Mutating a minibinder against a Methylophaga pentapeptide repeat protein

The target is a pentapeptide repeat-containing protein from Methylophaga.

Target sequence: MKSMVIITALSLCSTAAFAYDKIYLKRLLEQNQCHHCDLSEAPLENHDLQGADMSEANLKGIILTNANVKGAWFTHSRMHGAQLEGANLSNSLMDYTQLIDANLKNATLDGAHLIFSDMSGADLTGASMIGVHDRGIKFCNTTMPDGTVNNDGC

Starting binder sequence: DKPEDLLEIFKAHAESAKENGRNSSHLKRALDRALREFRKFNDDEEAFESFVQKAQELLKAIQ

Modelled complex:
């Protein structure tokens, strides 16, 4: 019974996962890499993930509140609804990243690479964005660091 | 979409890998991604070879 349920749940996670697989969380924490993983809704608040590879991954709803993700790789990842308030994203690689509806309040994005990222519905209130590589960012219903709403990419 | 953008993104990954002590598999992954993105919009073999050569030169300069 449990084995059949586990196999079914893993199959569903590969097609429409709403929650992370604990095997991927363990890999990330032990090896600091989880390329192409499913870490959706993973509880990683306050974690030290400096330089971690989470590229090409399902990161929808991931909880990185106050986490250290300086220099981490998010390139080509789906981060819809990610919780990043207060996170250190300095020098992170977020090119082609979907940050749709992400909570980035008070995050540090200094030096981050955001080329062709999608920030539709994201909240950047109080975030620092000094020296970001920002070519091609999509802003649609995006709250900017000063609290104003940017709709230039709708 | 422009080759220059793809090279910029690749350079950033290569520099990040060096700074974080990443192994050759991280660099290969970053290179493969850049080549895959180039191929989406360009099927000219001479342009592809030129792009590969530029990416390899970036790796040498970072080493």
């Amino acid at each position: 019974m449990k084995s059949m349920v586990i196999i079914t749940a893993l199959s569903l996670c590969s097609t429409a996962a709403f929650a992370y697989d604990k095997i991927y969380l363990k890999r990330l924490l032990e090896q600091n890499q989880c390329h192409h993983c499913d870490l959706s809704e993973a509880p990683l608040e306050n974690h030290d993930l400096q330089g971690a590879d989470m590229s090409e991954a399902n990161l929808k709803g991931i909880i990185l509140t106050n986490a250290n993700v300086k220099g981490a790789w998010f390139t080509h990842s789906r981060m819809h609804g990610a919780q990043l308030e207060g996170a250190n994203l300095s020098n992170s690689l977020m090119d082609y990243t979907q940050l749709i509806d992400a909570n980035l309040k008070n995050a540090t994005l200094d030096g981050a690479h955001l080329i062709f990222s999608d920030m539709s519905g994201a909240d950047l209130t109080g975030a620092s964005m000094i020296g970001v590589h920002d070519r091609g960012i999509k802003f649609c219903n995006t709250t900017m660091p000063d609290g104003t709403v940017n709709n230039d990419g709708c | 979409d422009k080759p220059e953008d793809l090279l910029e993104i690749f350079k950033a990954h290569a520099e990040s890998a060096k700074e974080n002590g990443r192994n050759s598999s991280h660099l290969k992954r970053a290179l493969d991604r850049a080549l895959r993105e180039f191929r989406k919009f360009n099927d000219d073999e001479e342009a592809f070879e030129s792009f590969v050569q530029k990416a390899q030169e970036l790796l040498k300069a970072i080493q």

Every structure and every verdict on binding here is a computed prediction, not a measurement.

The first step mutates the starting binder, which is the initial reference, from I to R at position 9 and from H to D at position 13. The variant ranks far worse. In the reference, both residues lie on helix 1, where I9 rests against the target's D95, Y96 and I115, and H13 meets the target's W73, T75 and L93, with a hydrogen bond to T75. The variant cannot be placed reliably on the target, so its contacts are unknown. Burying new charges on this largely nonpolar surface is probably costly, though the two effects cannot be separated. Neither mutation is kept.

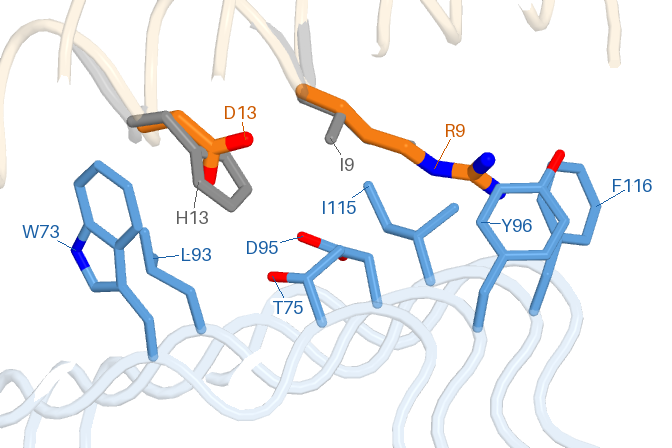
I to R at position 9 and H to D at position 13, overlaid on the reference pose, with old side chains in gray, new ones in orange and target residues, including W73, T75, Y96 and I115, in blue. Dashes in these pictures mark polar contacts in a single prediction; the description keeps to bonds found in a majority of the models.

The second step replaces L with V at position 59, and the design ranks about level with the reference. This position is on helix 3, and neither side chain makes lasting contact with the target, which may be why the smaller hydrophobic residue is tolerated. The reference keeps L59.

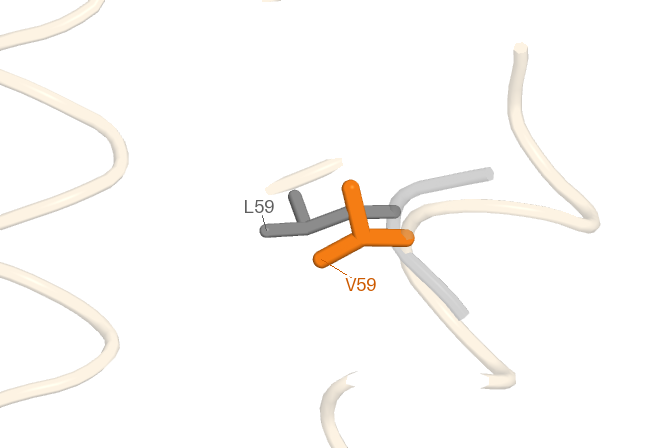
L to V at position 59, with no target residue near enough to draw.

Mutating E to Y at position 37, in the third step, gives a predicted loss. E37, on helix 2, lies against the target's H76, and so does the tyrosine, so the contacts do not explain the difference. The missing negative charge or the added bulk could be responsible. E37 stays.

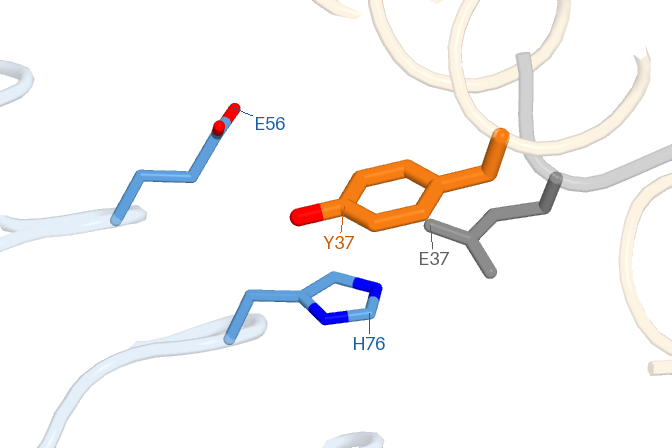
E to Y at position 37, beside the target's E56 and H76.

The fourth step changes I to T at position 9 and scores below the reference. Isoleucine fits against the target's D95, Y96 and I115, whereas the threonine variant has no dependable modelled placement. Threonine keeps the branched shape but is smaller and more polar, so this single mutation suggests that the site needs hydrophobic bulk. I9 is retained.

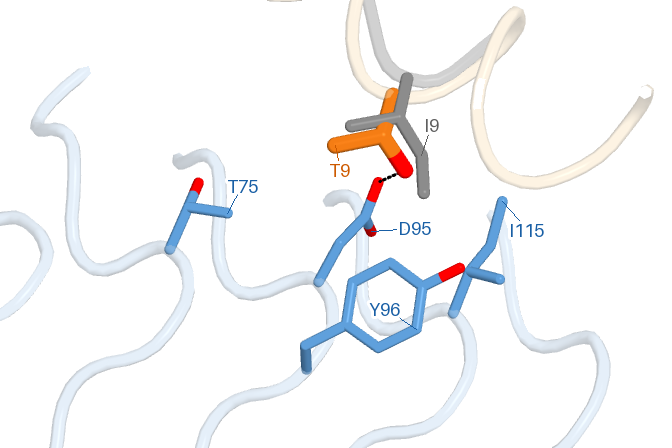
I to T at position 9, with the target's T75, D95, Y96 and I115.

The fifth step pairs S to Y at position 16 with R to N at position 33, and the pair ranks worse. On helix 1, S16 hydrogen-bonds to the target's W73. Tyrosine bonds to the target's G51 backbone instead and spreads over G51, W73 and L93, while the binder's A17 loses its contact with W73. On helix 2, R33 lies along the target's E56, T75 and H76, forming a salt bridge to E56 and a hydrogen bond to S55. The shorter asparagine offers only a hydrogen bond to E56, and the binder's R36 also loses its salt bridge to that residue. New contacts from the binder's D5, E8 and H26 apparently do not compensate. Either mutation could cause the loss, and both are dropped.

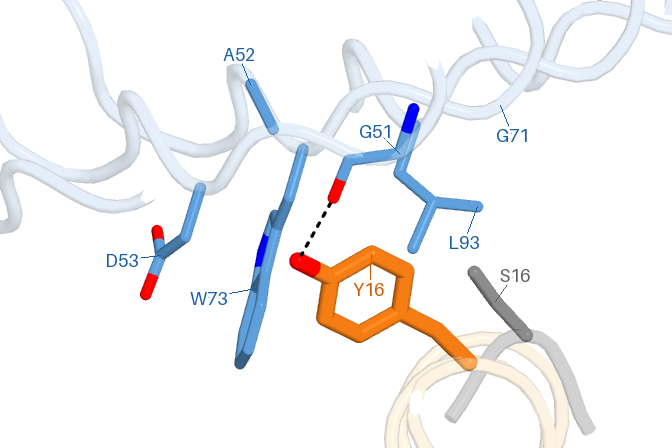
S to Y at position 16, near the target's G51, W73 and L93.

In the sixth step, A to G at position 12 and D to E at position 32 together bring a predicted loss. A12 sits against the target's H113, while D32, on helix 2, has no persistent target contact. The variant's position on the target is too uncertain to interpret. Glycine removes the contacting methyl group and tends to destabilize helices, which makes it the likelier cause, although it is not tested alone. The reference is unchanged.

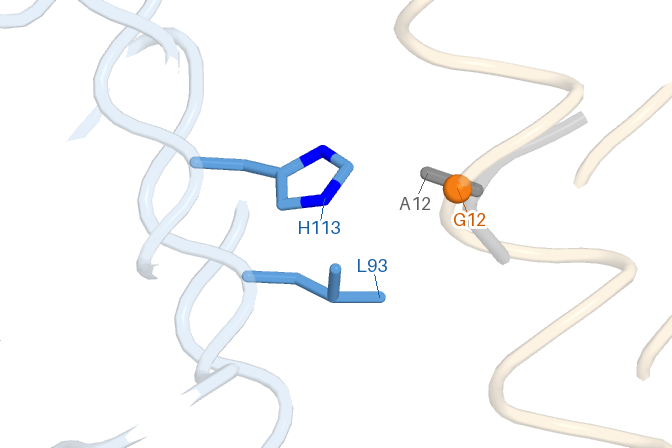
A to G at position 12, with the target's L93 and H113.

The seventh step changes N to M at position 20, and the design ranks better. At this end of helix 1, asparagine only grazes the target's G51 and G71, whereas methionine settles against G51. Glycine leaves the target's backbone exposed, and a longer, flexible side chain plausibly reaches it more easily. The M20 design becomes the reference.

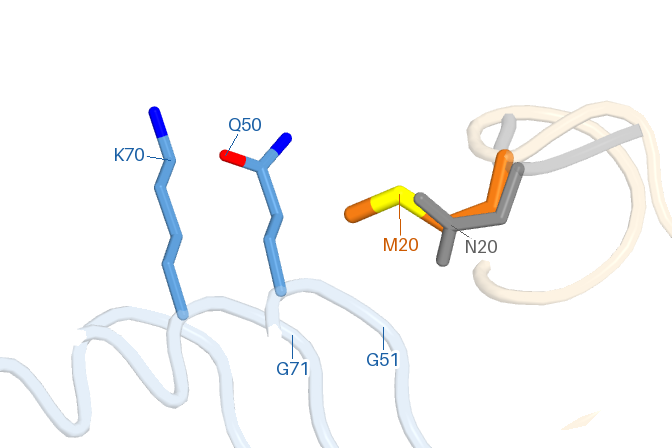
N to M at position 20, facing the target's Q50, G51, K70 and G71.

The eighth step combines M to N at position 20 with R to L at position 22, with no appreciable change in rank. N20 again only skims the target, near Q50, G51 and G71. In the binder's loop, L22 keeps arginine's contact with the target's W73 but gives up the contact and backbone hydrogen bond with G51, and the binder's A30 now touches W73 as well. Since asparagine alone ranks below methionine, leucine may be making up some of the difference. The reference keeps M20 and R22.

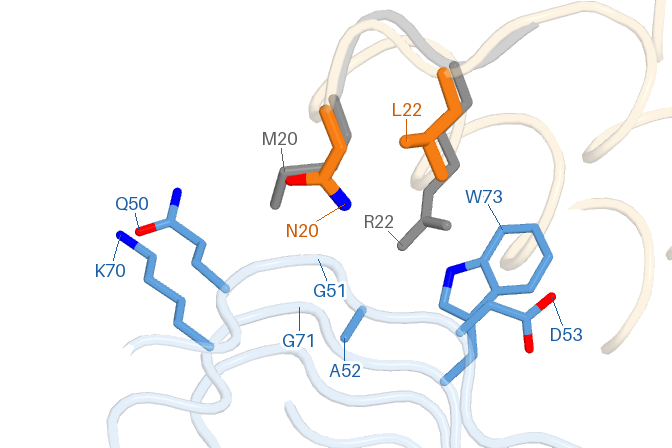
M to N at position 20 and R to L at position 22, around the target's G51, G71 and W73.

With F to Q at position 41, the ninth step scores about the same as the reference. Neither residue at this helix 2 position engages the target steadily. The hydrogen bond from the binder's R33 to the target's S55 disappears without evident cost, which suggests that it contributes little. F41 remains.

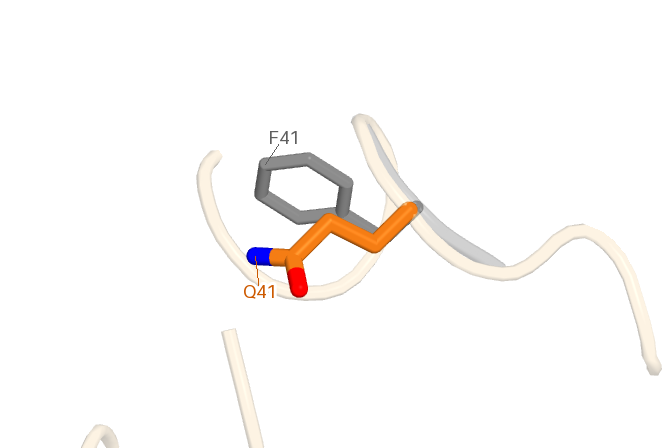
F to Q at position 41, with no target residue within drawing range.

The tenth step, R to M at position 33, yields a predicted gain. Methionine covers the same target residues as arginine, E56, T75 and H76, without the salt bridge to E56 or the hydrogen bond to S55. Elsewhere, the binder's L6 and E37 come against the target's Y96, and E37 gains a hydrogen bond to the target's H76. The useful part of arginine here may therefore be its long aliphatic stem, which methionine mimics without a charge that must shed water. M33 is carried forward.

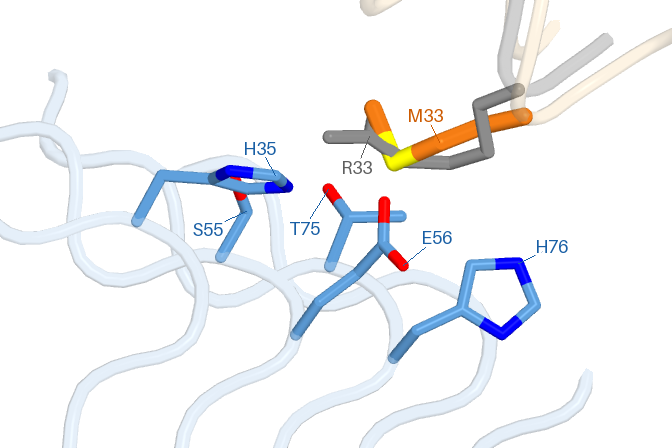
R to M at position 33, with the target's S55, E56, T75 and H76.

The eleventh step introduces D to Y at position 1 and H to I at position 13, and scores far below the reference. At the binder's N terminus, tyrosine still touches the target's F116 but loses aspartate's contact and hydrogen bond with Y96. I13 still meets the target's W73 and L93, but no longer touches or hydrogen-bonds to T75. The binder's L6 and S16 also part from the target's Y96 and W73, respectively, although its D5, R29 and M33 gain contacts. Isoleucine probably cannot replace a flat ring that also makes a polar bond, but position 1 may share the blame. Both mutations are discarded.

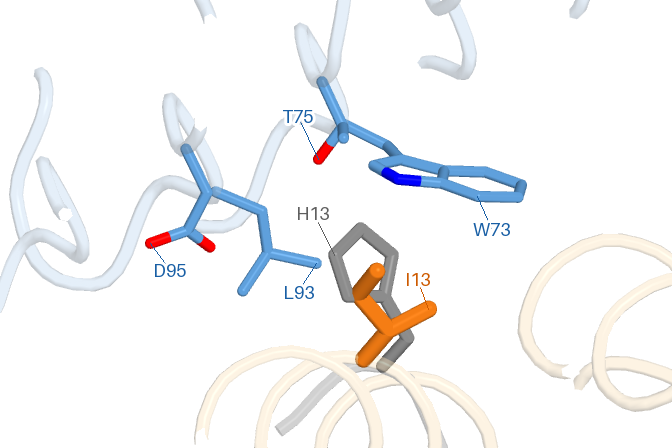
H to I at position 13, among the target's W73, T75, L93 and D95.

In the twelfth step, E to F at position 8 leaves the rank essentially unchanged. From helix 1, glutamate touches the target's I115, and phenylalanine extends this to H113 and H133. The binder's A12 loses its own contact with H113, however, so the larger footprint may amount to an even exchange. The reference retains E8.

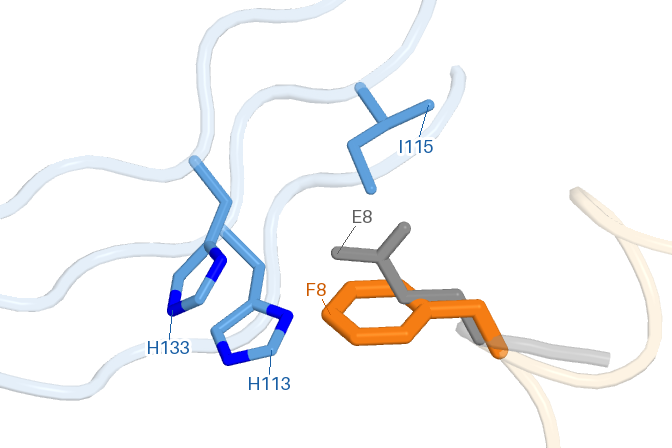
E to F at position 8, next to the target's H113, I115 and H133.

The thirteenth step mutates E to V at position 37 and produces a large predicted loss. Glutamate reaches the target's H76 and Y96 and hydrogen-bonds to H76, while valine scarcely reaches either. Contacts from the binder's D1 to the target's F116 and from its M20 to the target's G51 also vanish. Valine is short, uncharged and less favorable in a helix, and any of these could matter. E37 is kept.

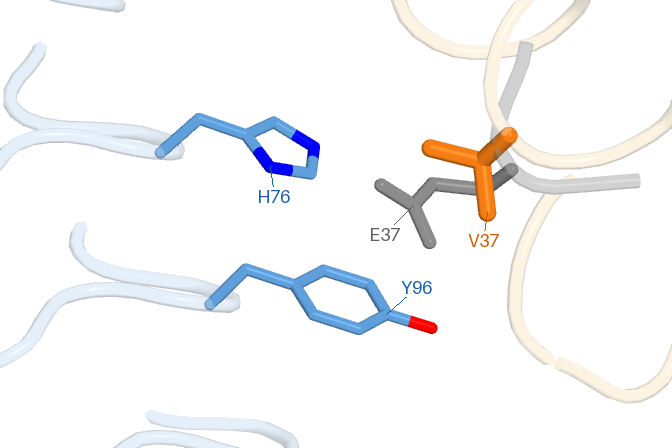
E to V at position 37, with the target's H76 and Y96.

The fourteenth step makes E to V at position 8 and H to V at position 13, and the design ranks far worse. No trustworthy pose emerges to compare with the reference, where E8 touches the target's I115 and H13 engages its W73, T75 and L93. Position 8 tolerates phenylalanine, so suspicion falls mainly on removing the histidine, though two added valines could also weaken helix 1. The reference stands.

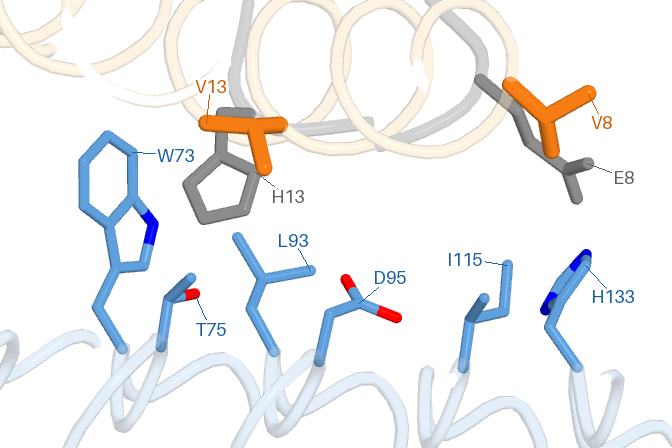
E to V at position 8 and H to V at position 13, with target residues including W73, T75, L93 and I115.

The fifteenth step joins E to W at position 8 with M to Y at position 33, and the predicted loss is large. Tryptophan touches the target's H133 in place of I115. Tyrosine keeps the target's T75 and H76 and hydrogen-bonds to S55, but leaves E56. Although the binder's D5 gains contact with the target's R135, its D1 and I9 lose the target's Y96, and its E37 no longer bonds to H76. The bulky rings may shift the helices on the target, but their shares cannot be told apart. Neither is adopted.

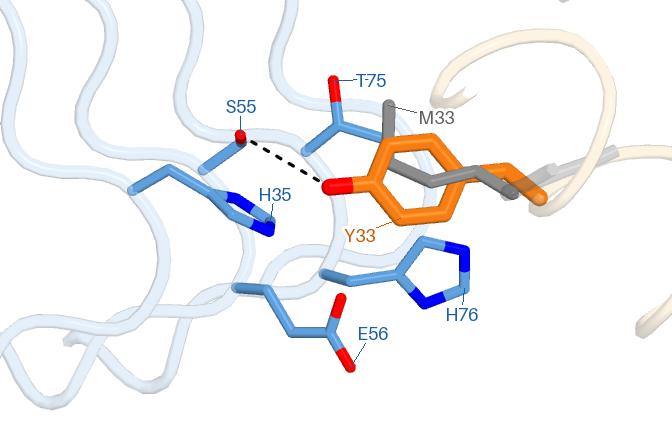
M to Y at position 33, beside the target's S55, E56, T75 and H76.

In the sixteenth step, R to K at position 22 and L to V at position 27 together score above the reference. Lysine preserves the loop's hydrogen bond to the target's G51 backbone and also leans on W73. Position 27, on helix 2, has no regular target contact before or after, so any effect there is probably indirect. The binder's I9 gains contact with the target's F116, while its E37 loses the hydrogen bond to H76. The lysine offers the more visible explanation, but it is not isolated. Both mutations enter the reference.

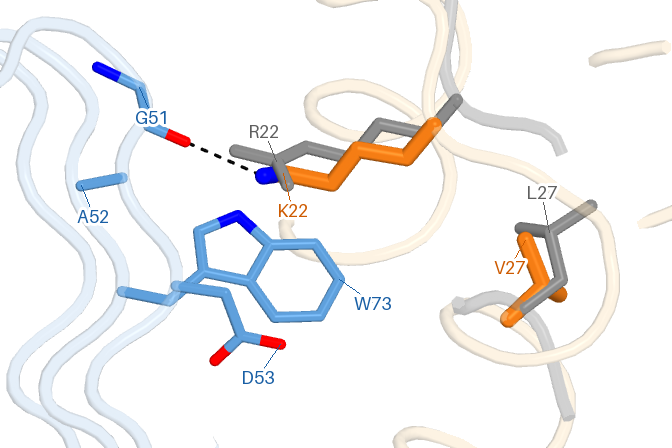
R to K at position 22 and L to V at position 27, with the target's G51, A52, D53 and W73.

The seventeenth step changes K to M at position 2 and K to E at position 22, and ranks worse. Position 2, at the start of helix 1, makes no stable target contact with either side chain. E22 loses both the hydrogen bond to the target's G51 and the contact with W73, which the binder's M20 now touches. Glutamate cannot donate a hydrogen bond to a backbone carbonyl and may be repelled by the target's nearby D53, so the charge reversal is the likelier cause. The reference keeps both lysines.

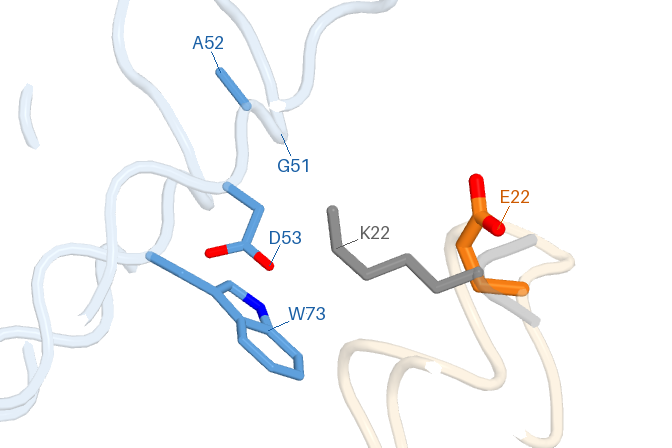
K to E at position 22, near the target's G51, D53 and W73.

The eighteenth step, K to L at position 2 with M to Q at position 20, brings a predicted gain. Unlike lysine, L2 rests on the target's F116, a natural partner for a hydrophobic side chain. Q20 exchanges methionine's contact with the target's G51 for a hydrogen bond to the G71 backbone, perhaps because it carries its amide farther out than asparagine does. Either contact could account for the gain, and both mutations are carried forward.

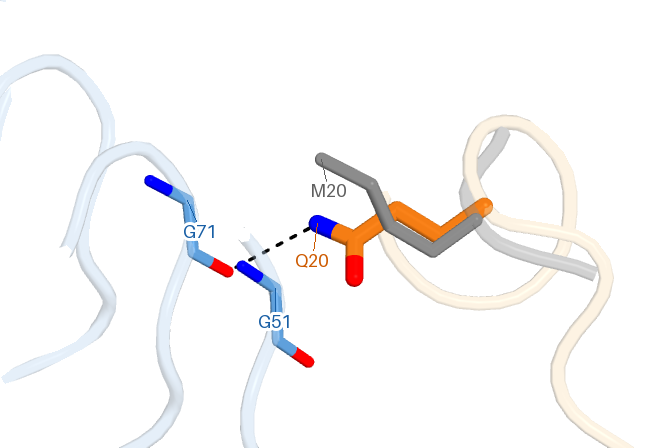
M to Q at position 20, with the target's G51 and G71.

The nineteenth step replaces E with F at position 37 and scores far below the reference. Like glutamate, phenylalanine touches the target's H76 and Y96. On helix 1, however, L2, L6 and I9 lose contact with the target's F116, Y96 and I115, respectively, while on helix 2, R29 and A30 gain the target's Q33 and W73. The ring may tilt the binder away from the hydrophobic patch, and the lost charge may also count. The mutation is not kept.

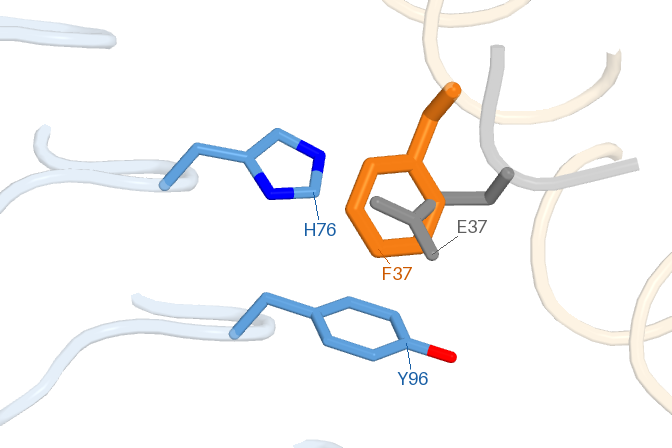
E to F at position 37, alongside the target's H76 and Y96.

The best design overall is therefore that of the eighteenth step, which ranks far better than the start and has a confidently predicted interface. Its net mutations are K to L at position 2, N to Q at position 20, R to K at position 22, L to V at position 27 and R to M at position 33.

Final binder sequence: DLPEDLLEIFKAHAESAKEQGKNSSHVKRALDMALREFRKFNDDEEAFESFVQKAQELLKAIQ

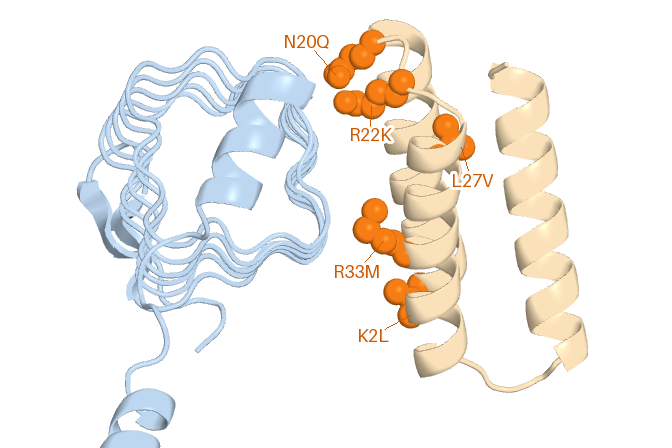
The final complex, with the target in pale blue, the binder in pale orange and the side chains that differ from the start as orange spheres.

The predictions favor a binder that lays helices 1 and 2 across the target's loops. On helix 1, hydrophobic L2, L6 and I9 cover the target's Y96, I115 and F116, acidic D5 and E8 pair with its R135, and A12 meets its H113. The binder's H13 supplies a flat ring and a hydrogen bond to the target's T75, and joins the binder's S16, A17 and H26 around the target's W73. Near the target's G51 and G71, the favored side chains are long enough to reach the backbone: glutamine or methionine at position 20 and lysine at position 22. On helix 2, they are a flexible nonpolar methionine at position 33 and glutamate at position 37, while R29 and R36 pair with the target's D53 and E56.

The predictions argue against threonine at binder position 9 and against valine or an aromatic residue at position 37. Less directly, because the evidence comes from paired mutations, they disfavor replacing H13, or placing arginine at position 9, glycine at 12, tyrosine at 16, glutamate at 22, or asparagine or tyrosine at 33. The single mutations at positions 8, 41 and 59 make little difference. None of the variants that add an aromatic ring ranks better, so this target appears to prefer side chains that extend the existing fit without displacing it.